The target is ribosomal protein L7Ae from Pseudobutyrivibrio.

Target sequence: MAVDKGLNMISMAMKAGRLVSGEFACEQAIKDGVGELCIVATDASDNTKKSFSNSCEFYDVKYVEYGTKESLGHAIGKEYRASIVVCDENLSLSILDKILK

Starting binder, a nanobody, numbered sequentially along its chain: QVQLVESGGGLVQAGGSLRLSCAASRRLSDNYQVAWFRQAPGKEREFVAKIIPVLDYTTYGDSVKGRFTISRDNAEYLVYLQMDSLKPEDTAVYYCAAVNMLSNSLRAESFDYWGQGTQVTVSS

Predicted complex (target, then binder):
């Protein structure tokens, strides 16, 4: 079974208290300037993807689509999550390194 | 919402070099990924190179690796493709493409903004 290093780092961000999840909390983190990286599940609805991508563009927050609602949820101790926002710059860059390279 | 304009194409002899430029109508933030694609006559559009500036990360198609270099201007309005050791097989229309989303995808369908293309012709 392959280890997903991106999801592992997402789990560590949650344990460190450096991550919020759920649509409302994620939008607030983006708007408040505390969000560094927004991750939306690849199986999230088109409306969800459009809403977060537009907010991230406007507020200059890094945006990626990765994982599934199930895998993102499991990484942070939930059943399903369509979106998460990582609130730490170094963790955000480390996650992107594992996701994009 | 961003317009891209390529320049620098032309005719060059095999073994020569050429630098393409892609000018954006606004500053390309770190969320923007910029790529070059090319399309030779009768062929599908082919991935050439991509830059993900937030990670200082570049990737290349196998056919151009070691010969082409993608880079970005410090002002973040220009992306370059330096093409060295050109071969007749590099003859194509080269397109600049961008998307305001980070992704590991190399597919043309993942890019939302496209330039009109610039012709590169490499003669024997």
């Amino acid at each position: 079974m392959a280890v997903d290093k991106g999801l592992n780092m997402i789990s560590m961000a949650m344990k460190a208290g450096r991550l919020v999840s759920g649509e409302f909390a994620c939008e607030q983190a983006i708007k408040d300037g505390v969000g560094e990286l927004c991750i939306v599940a690849t199986d999230a609805s088109d409306n969800t993807k459009k809403s977060f991508s537009n907010s991230c563009e406007f507020y200059d927050v890094k945006y990626v689509e990765y994982g599934t609602k199930e895998s993102l949820g499991h990484a942070i101790g939930k059943e399903y999550r369509a979106s998460i926002v990582v609130c730490d710059e170094n963790l955000s860059l480390s996650i992107l390194d594992k996701i994009l390279k | 919402q961003v317009q891209l304009v390529e320049s620098g194409g032309g005719l060059v002899q095999a073994g020569g070099s050429l630098r393409l430029s892609c000018a954006a109508s606004r500053r390309l933030s770190d969320n923007y990924q910029v790529a070059w694609f090319r399309q030779a006559p009768g062929k599908e559009r082919e991935f050439v190179a991509k830059i993900i500036p937030v990670l200082d990360y570049t990737t290349y198609g196998d056919s151009v690796k070691g010969r082409f270099t993608i880079s970005r201007d410090n002002a973040e309005y220009l992306v370059y493709l330096q093409m060295d050791s050109l071969k007749p097989e590099d003859t194509a229309v080269y397109y600049c493409a961008a998307v305001n989303m980070l992704s590991n995808s190399l597919r043309a369908e993942s890019f939302d903004y496209w330039g009109q293309g610039t012709q590169v012709t490499v003669s024997s």

All structures and binding effects described here come from computational prediction, and none from a laboratory measurement.

Would Y32W+L55N tighten or loosen the binder's grip on the target? Loosen it greatly, the prediction says. In the starting design, Y32 in CDR1 hydrogen-bonds to target E57, while L55 in CDR2 rests against target L96, D97, L100 and K101. Tryptophan lacks the hydroxyl, and asparagine brings a polar amide to a largely greasy patch. Either could explain why no reliable complex emerges.

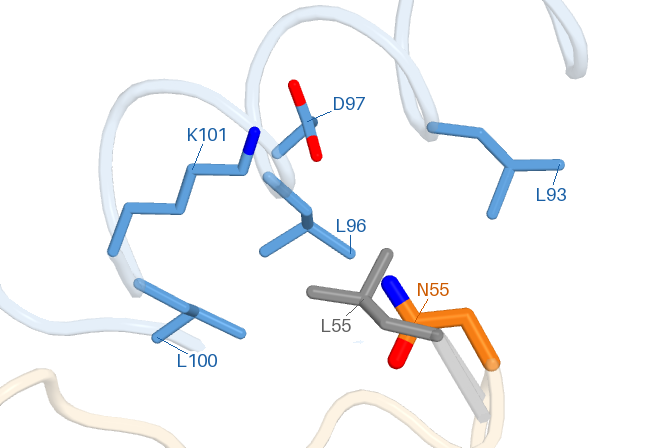
L55N near target L96, D97, L100 and K101, with the old side chain gray, the new one orange and target residues blue. Throughout, dashed lines are the polar contacts of just the one model drawn; the text goes by what most predictions agree on, which may be fewer bonds.

Would you keep the S29P+L55Y+Y57W variant or drop it? Drop it; predicted binding suffers badly. Binder S29 only grazes target D60, but binder L55 and Y57 both lean on target K101. Larger rings may crowd that area, and proline may distort CDR1. With the variant's placement uncertain, the causes cannot be separated.

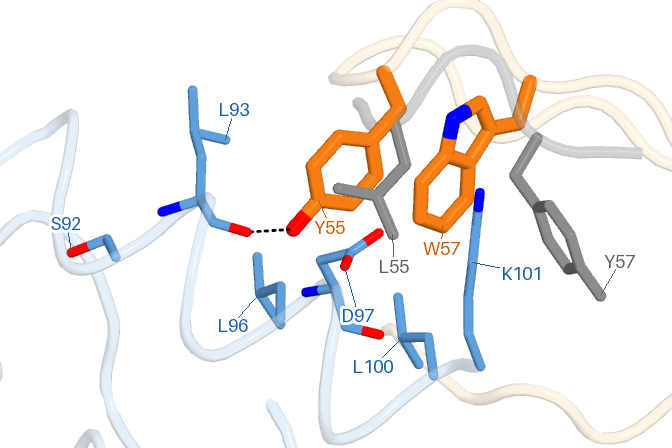
L55Y and Y57W beside target L96, D97, L100 and K101.

Is Y57D a gain or a loss for binding? Seemingly a large predicted loss. Aspartate might look like a good partner for target K101, yet no convincing binding arrangement appears. The tyrosine probably offers that lysine a nonpolar surface, which a short, charged side chain cannot replace.

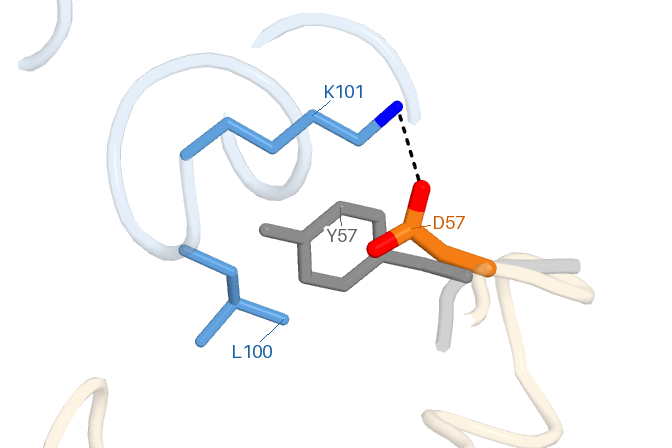
Y57D beside target L100 and K101.

With Y32R+Y57A+L102R in the binder, would the complex be more or less stable? Far less stable, as modelled. Binder L102, in CDR3, pairs its backbone with that of target Y63 and sets its side chain against target V64, L96 and L100. Arginine plausibly fits these nonpolar neighbours poorly, but the tyrosines contacting target E57 and K101 disappear too, and no dependable structure shows which loss matters.

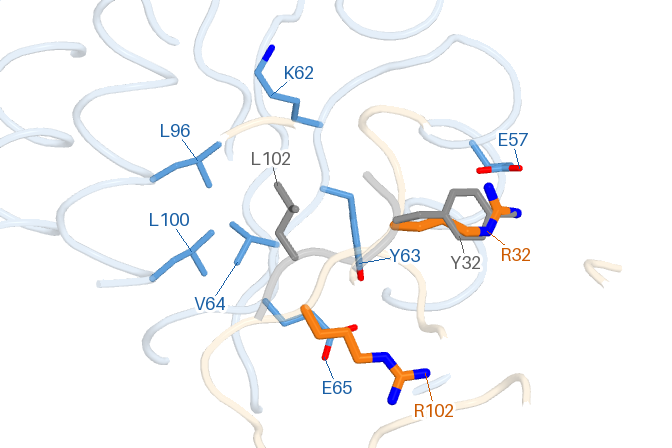
L102R and Y32R, laid onto the incumbent's pose, near target E57, Y63, V64, L96 and L100.

Does Y57W on its own favour binding or disfavour it? It strongly disfavours predicted binding, leaving the docking in doubt. Tryptophan is aromatic like the tyrosine lying against target K101, so aromatic character is not enough. Its wider double ring may simply be the wrong shape.

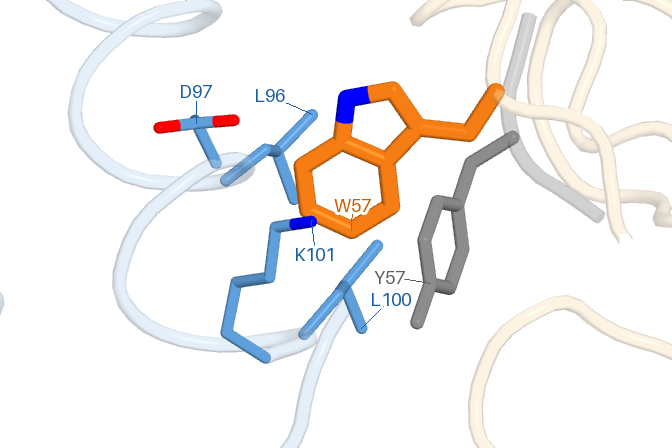
Y57W near target L96, D97, L100 and K101.

If N31K+L102E+S103A were the only difference from the incumbent, would binding remain the same? No, it is expected to fall sharply. Binder N31 hydrogen-bonds to the backbone of target V61 and Y63, while S103 just brushes target L100. Lysine cannot mimic the short amide, and glutamate puts charge in place of binder L102. Both are suspects, though the variant finds no settled position.

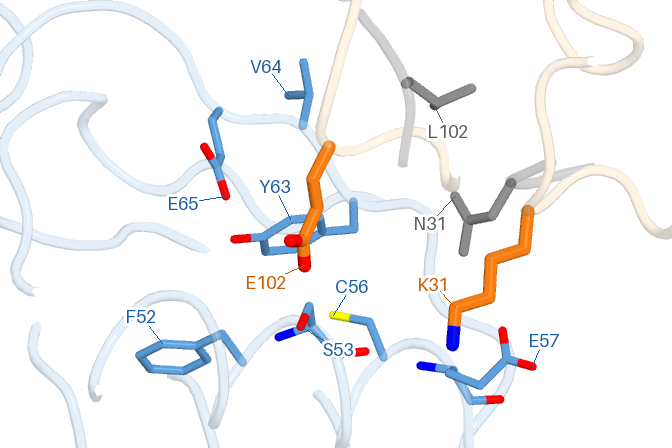
L102E and N31K, laid onto the incumbent's pose, near target E57, Y63, V64 and E65.

Would V54E tighten or loosen the grip? Loosen it markedly, according to the prediction. Binder V54 sits against target K62, inviting thoughts of a salt bridge, but glutamate yields no credible complex. The valine probably suits the lysine's hydrocarbon stem better than a charge does.

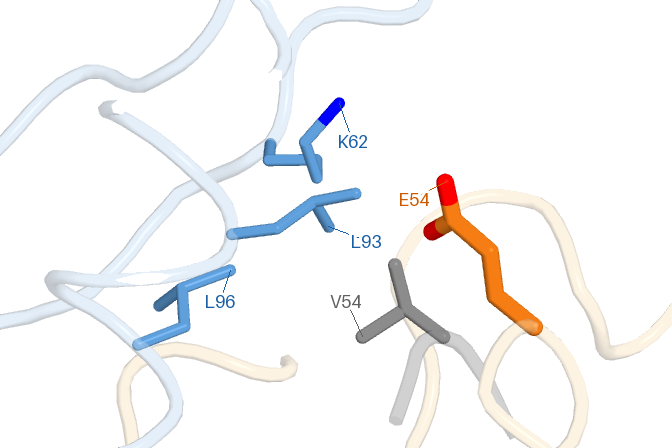
V54E, laid onto the incumbent's pose, near target K62, L93 and L96.

Should we keep L55V or drop it? Drop it; computed binding is much poorer, with no trustworthy placement. Valine is still hydrophobic, but it is shorter and branches nearer the backbone. It may fail to reach the helix surface around target L96 and L100 that leucine covers.

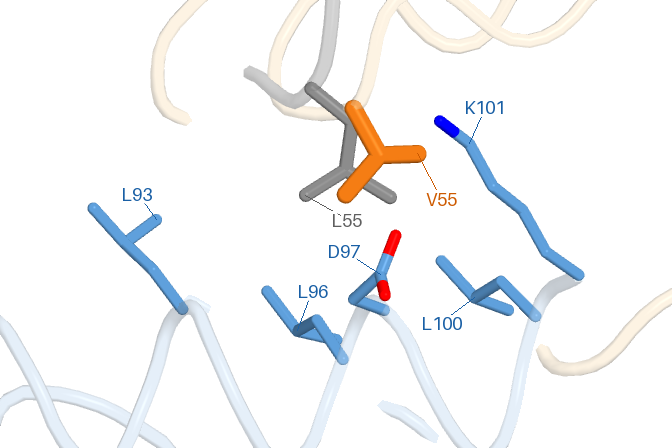
L55V facing target L96, D97, L100 and K101.

Is L55I+L102K a gain or a loss? A loss, by prediction. Binder I55 keeps the leucine's contacts. Binder K102, however, gives up the backbone bond to target Y63 and the contacts with target V64, L96 and L100, touching E65 instead. Binder M101 moves from target E65 toward L96 and L100. This rearrangement points to the lysine, although the trial does not isolate it.

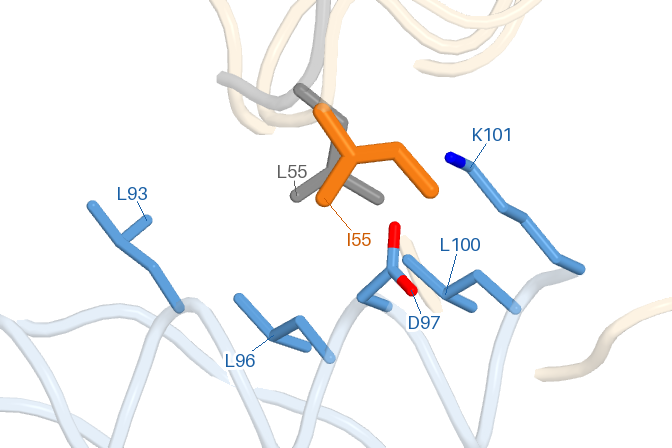
L55I facing target L96, D97, L100 and K101.

Would L102E alone make the complex more or less stable? Much less stable, in a prediction that offers no firm structure. This substitution is therefore enough to do the damage by itself. Arginine, lysine and glutamate have all appeared here in losing variants, suggesting that the patch of target V64, L96 and L100 resists charge of either sign.

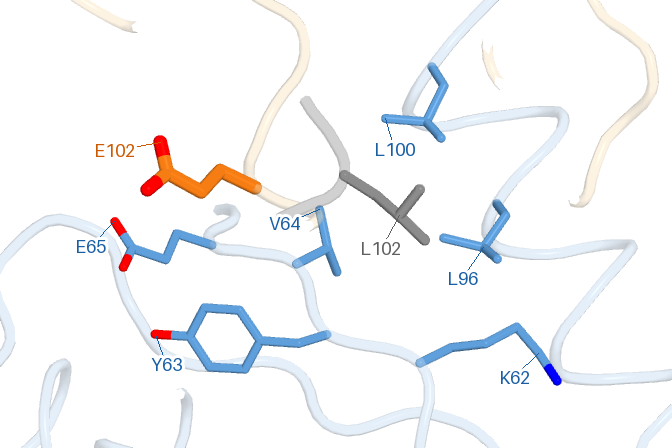
L102E, laid onto the incumbent's pose, near target Y63, V64, L96 and L100.

Does N100L+M101Q+N104P favour binding or disfavour it? It favours predicted binding, and this CDR3 variant becomes the incumbent. Binder position 100 trades a hydrogen bond with target E57 for broader contact with target C56, E57 and Y63. Binder Q101 stays against target Y63 and E65, while P104 scarcely meets target L100.

Elsewhere, binder S29 and N31 gain hydrogen bonds to target D60, as N31 releases target V61 and I52 leaves target L100. The new leucine's nonpolar coverage is an attractive explanation, but the credit belongs to the set.

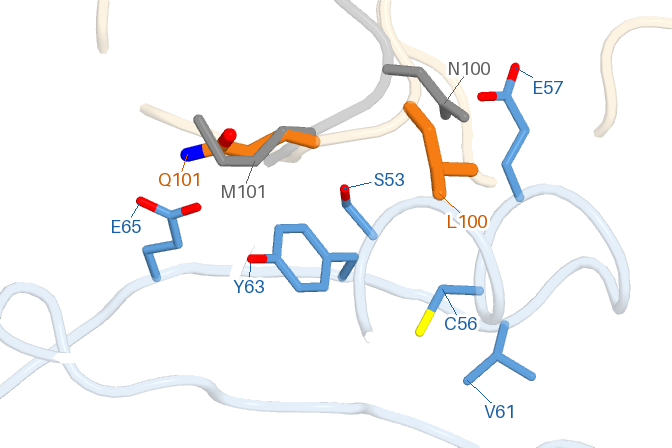
N100L and M101Q beside target C56, E57, Y63 and E65.

If L55Y were the only change to this new incumbent, would binding remain the same? No, it is predicted to drop steeply. Binder L55 now rests on target L100, and with tyrosine the complex can no longer be placed with assurance. Since valine also fared badly, the site seems sensitive to size and shape in both directions.

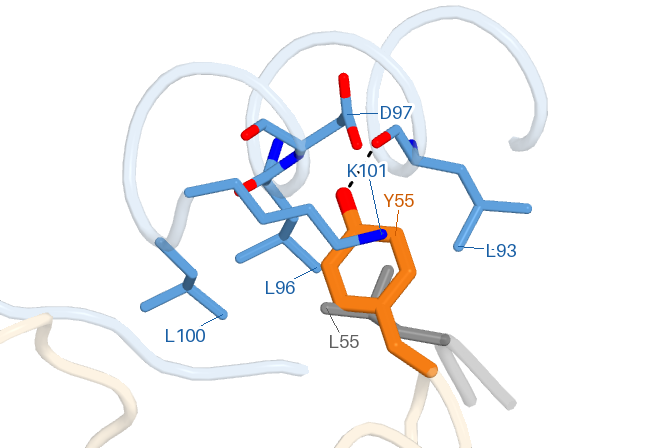
L55Y facing target L96, D97, L100 and K101.

Would L106V tighten or loosen the grip? Tighten it, in the prediction, so it is carried forward. Neither side chain at this CDR3 position touches the target consistently, and the contacts do not explain the gain. An effect on the loop's shape is only a guess.

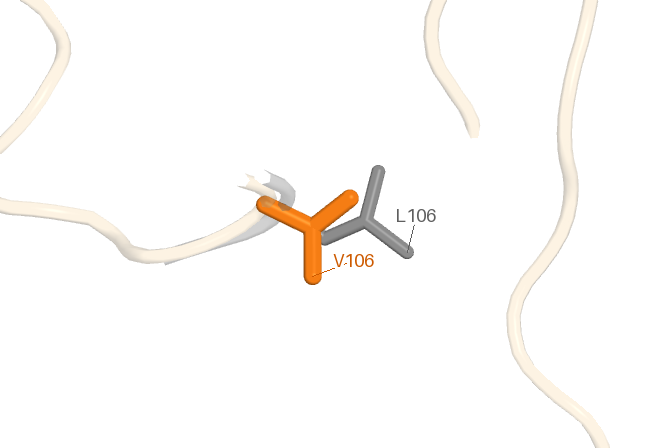
L106V, with no target residue close enough to be drawn.

Would you keep Y113K or drop it? Drop it; modelled binding suffers. In the incumbent, Y113 of CDR3 both hydrogen-bonds to target E57 and lies against it. Lysine does form a salt bridge with that glutamate, but an exposed charge pair may be worth less than a ring and hydroxyl together.

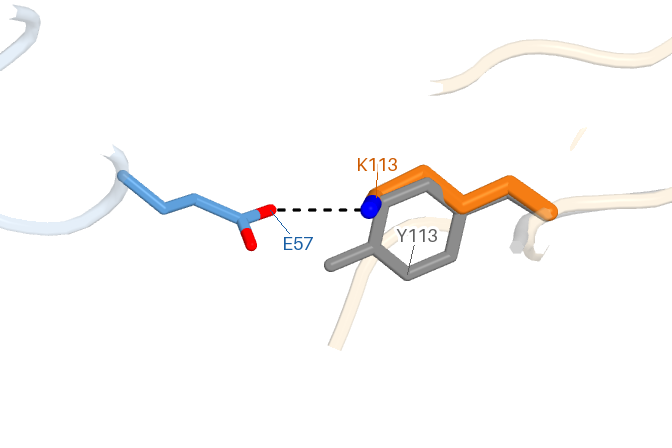
Y113K beside target E57.

Is Y57L+S110A a gain or a loss? Seemingly a predicted gain, and both substitutions join the incumbent. Binder Y57 no longer holds a lasting contact by this stage, whereas leucine restores the one with target K101. A moderately sized nonpolar group may suit that lysine better than aspartate or tryptophan. Binder position 110 stays out of steady contact, though its contribution cannot be excluded.

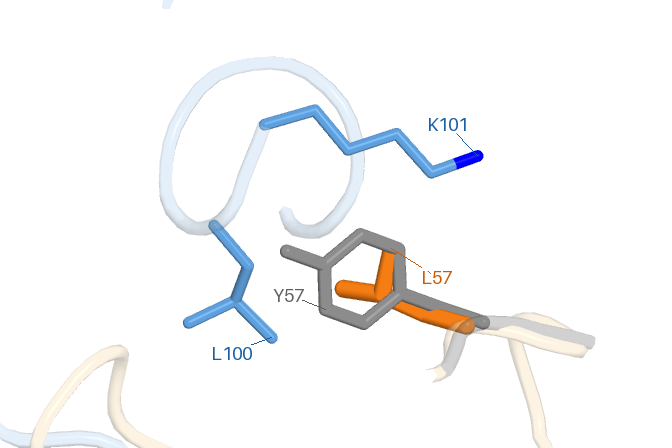
Y57L beside target L100 and K101.

With Y32F+P53L, would the complex be more or less stable? Far less stable, as computed. Without its hydroxyl, binder residue 32 loses both the hydrogen bond and its close contact with target E57. Binder S29 and N31 let go of target D60, and N31 returns to the backbone of target V61 and Y63. The hydroxyl may anchor CDR1, but replacing the CDR2 proline could also matter, even though position 53 has no regular target contact before or after.

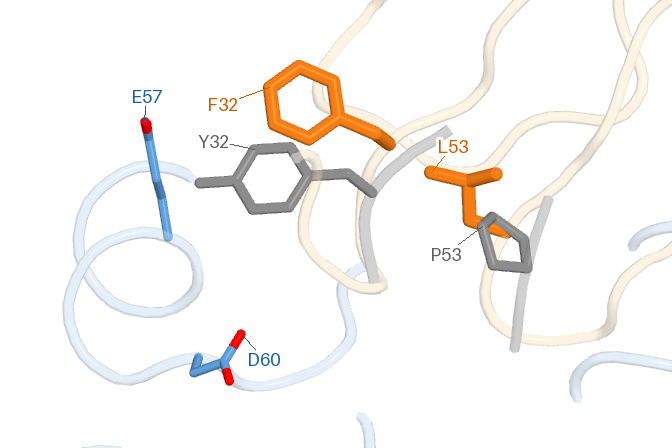
Y32F and P53L with target E57 and D60.

Does L100T+L102I favour binding or disfavour it? It heavily disfavours predicted binding. Binder T100 still touches target E57 but no longer reaches C56 or Y63. Binder I102 preserves the backbone bond to target Y63 and the contacts with target L96 and L100, and adds K62. The shrunken coverage at binder position 100 is the likelier cause, though isoleucine's different branching is not cleared.

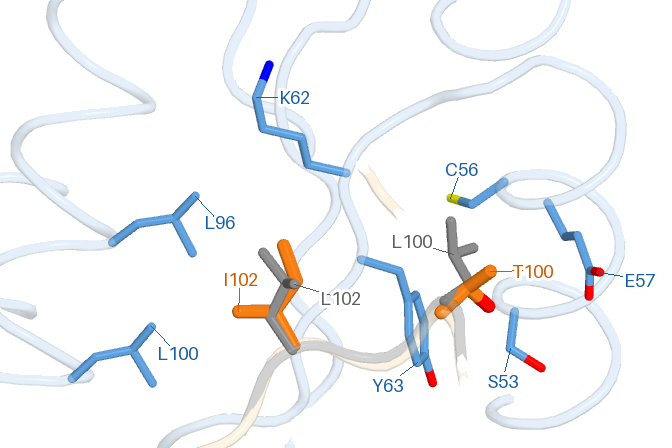
L102I and L100T near target C56, E57, K62, Y63, L96 and L100.

If L55H+Q101Y were the only difference, would binding remain the same? No, a large decrease is expected. Binder H55 abandons target L96 and L100 and merely skims D97, while Y101 keeps the glutamine's partners, target Y63 and E65. CDR1 also shifts, losing the salt bridge from R26 to target E57 and the bond from S29 to target D60. Histidine's poor match to the greasy patch seems the stronger suspect, without being isolated.

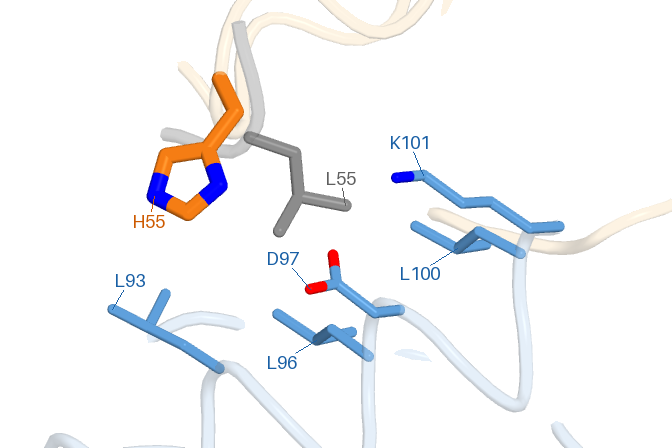
L55H facing target L96, D97, L100 and K101.

The best design overall thus carries Y57L+N100L+M101Q+N104P+L106V+S110A. Its predicted binding is far better than the starting design's, and its interface is modelled with confidence.

Final sequence: QVQLVESGGGLVQAGGSLRLSCAASRRLSDNYQVAWFRQAPGKEREFVAKIIPVLDLTTYGDSVKGRFTISRDNAEYLVYLQMDSLKPEDTAVYYCAAVLQLSPSVRAEAFDYWGQGTQVTVSS

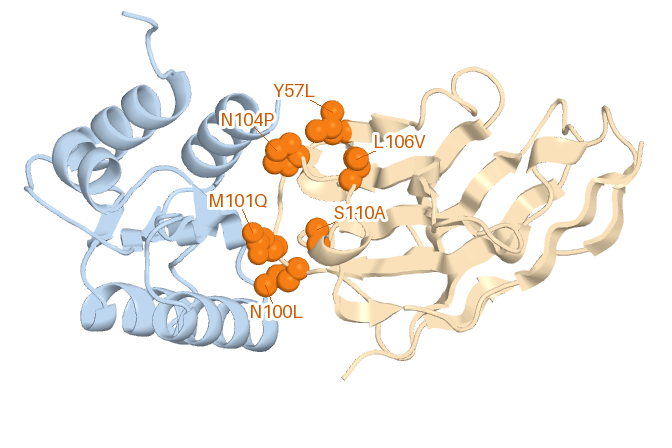
The whole final complex, with the target pale blue, the binder pale orange and side chains that differ from the start as orange spheres.

What, then, does this target want from a binder? The predictions favour leucines at binder positions 55 and 102 to cover target L96 and L100, with the backbone of 102 bonded to target Y63. They favour another leucine at binder position 100, spanning target C56, E57 and Y63, and glutamine is accommodated beside it at 101. Target K62 and K101 appear best met by modest nonpolar side chains, the binder's V54 and L57.

On the polar side, the favoured design surrounds target E57 with binder R26, Y32 and Y113, and hydrogen-bonds to target D60 through S29 and N31. The predictions argue against charge at binder position 102, smaller or bulkier replacements at 55, tryptophan at 57, and giving up the tyrosines at 32 and 113. They also warn against pairing charges by reflex: V54E, Y57D and Y113K each offer the opposite charge to a target neighbour, and each lowers predicted binding.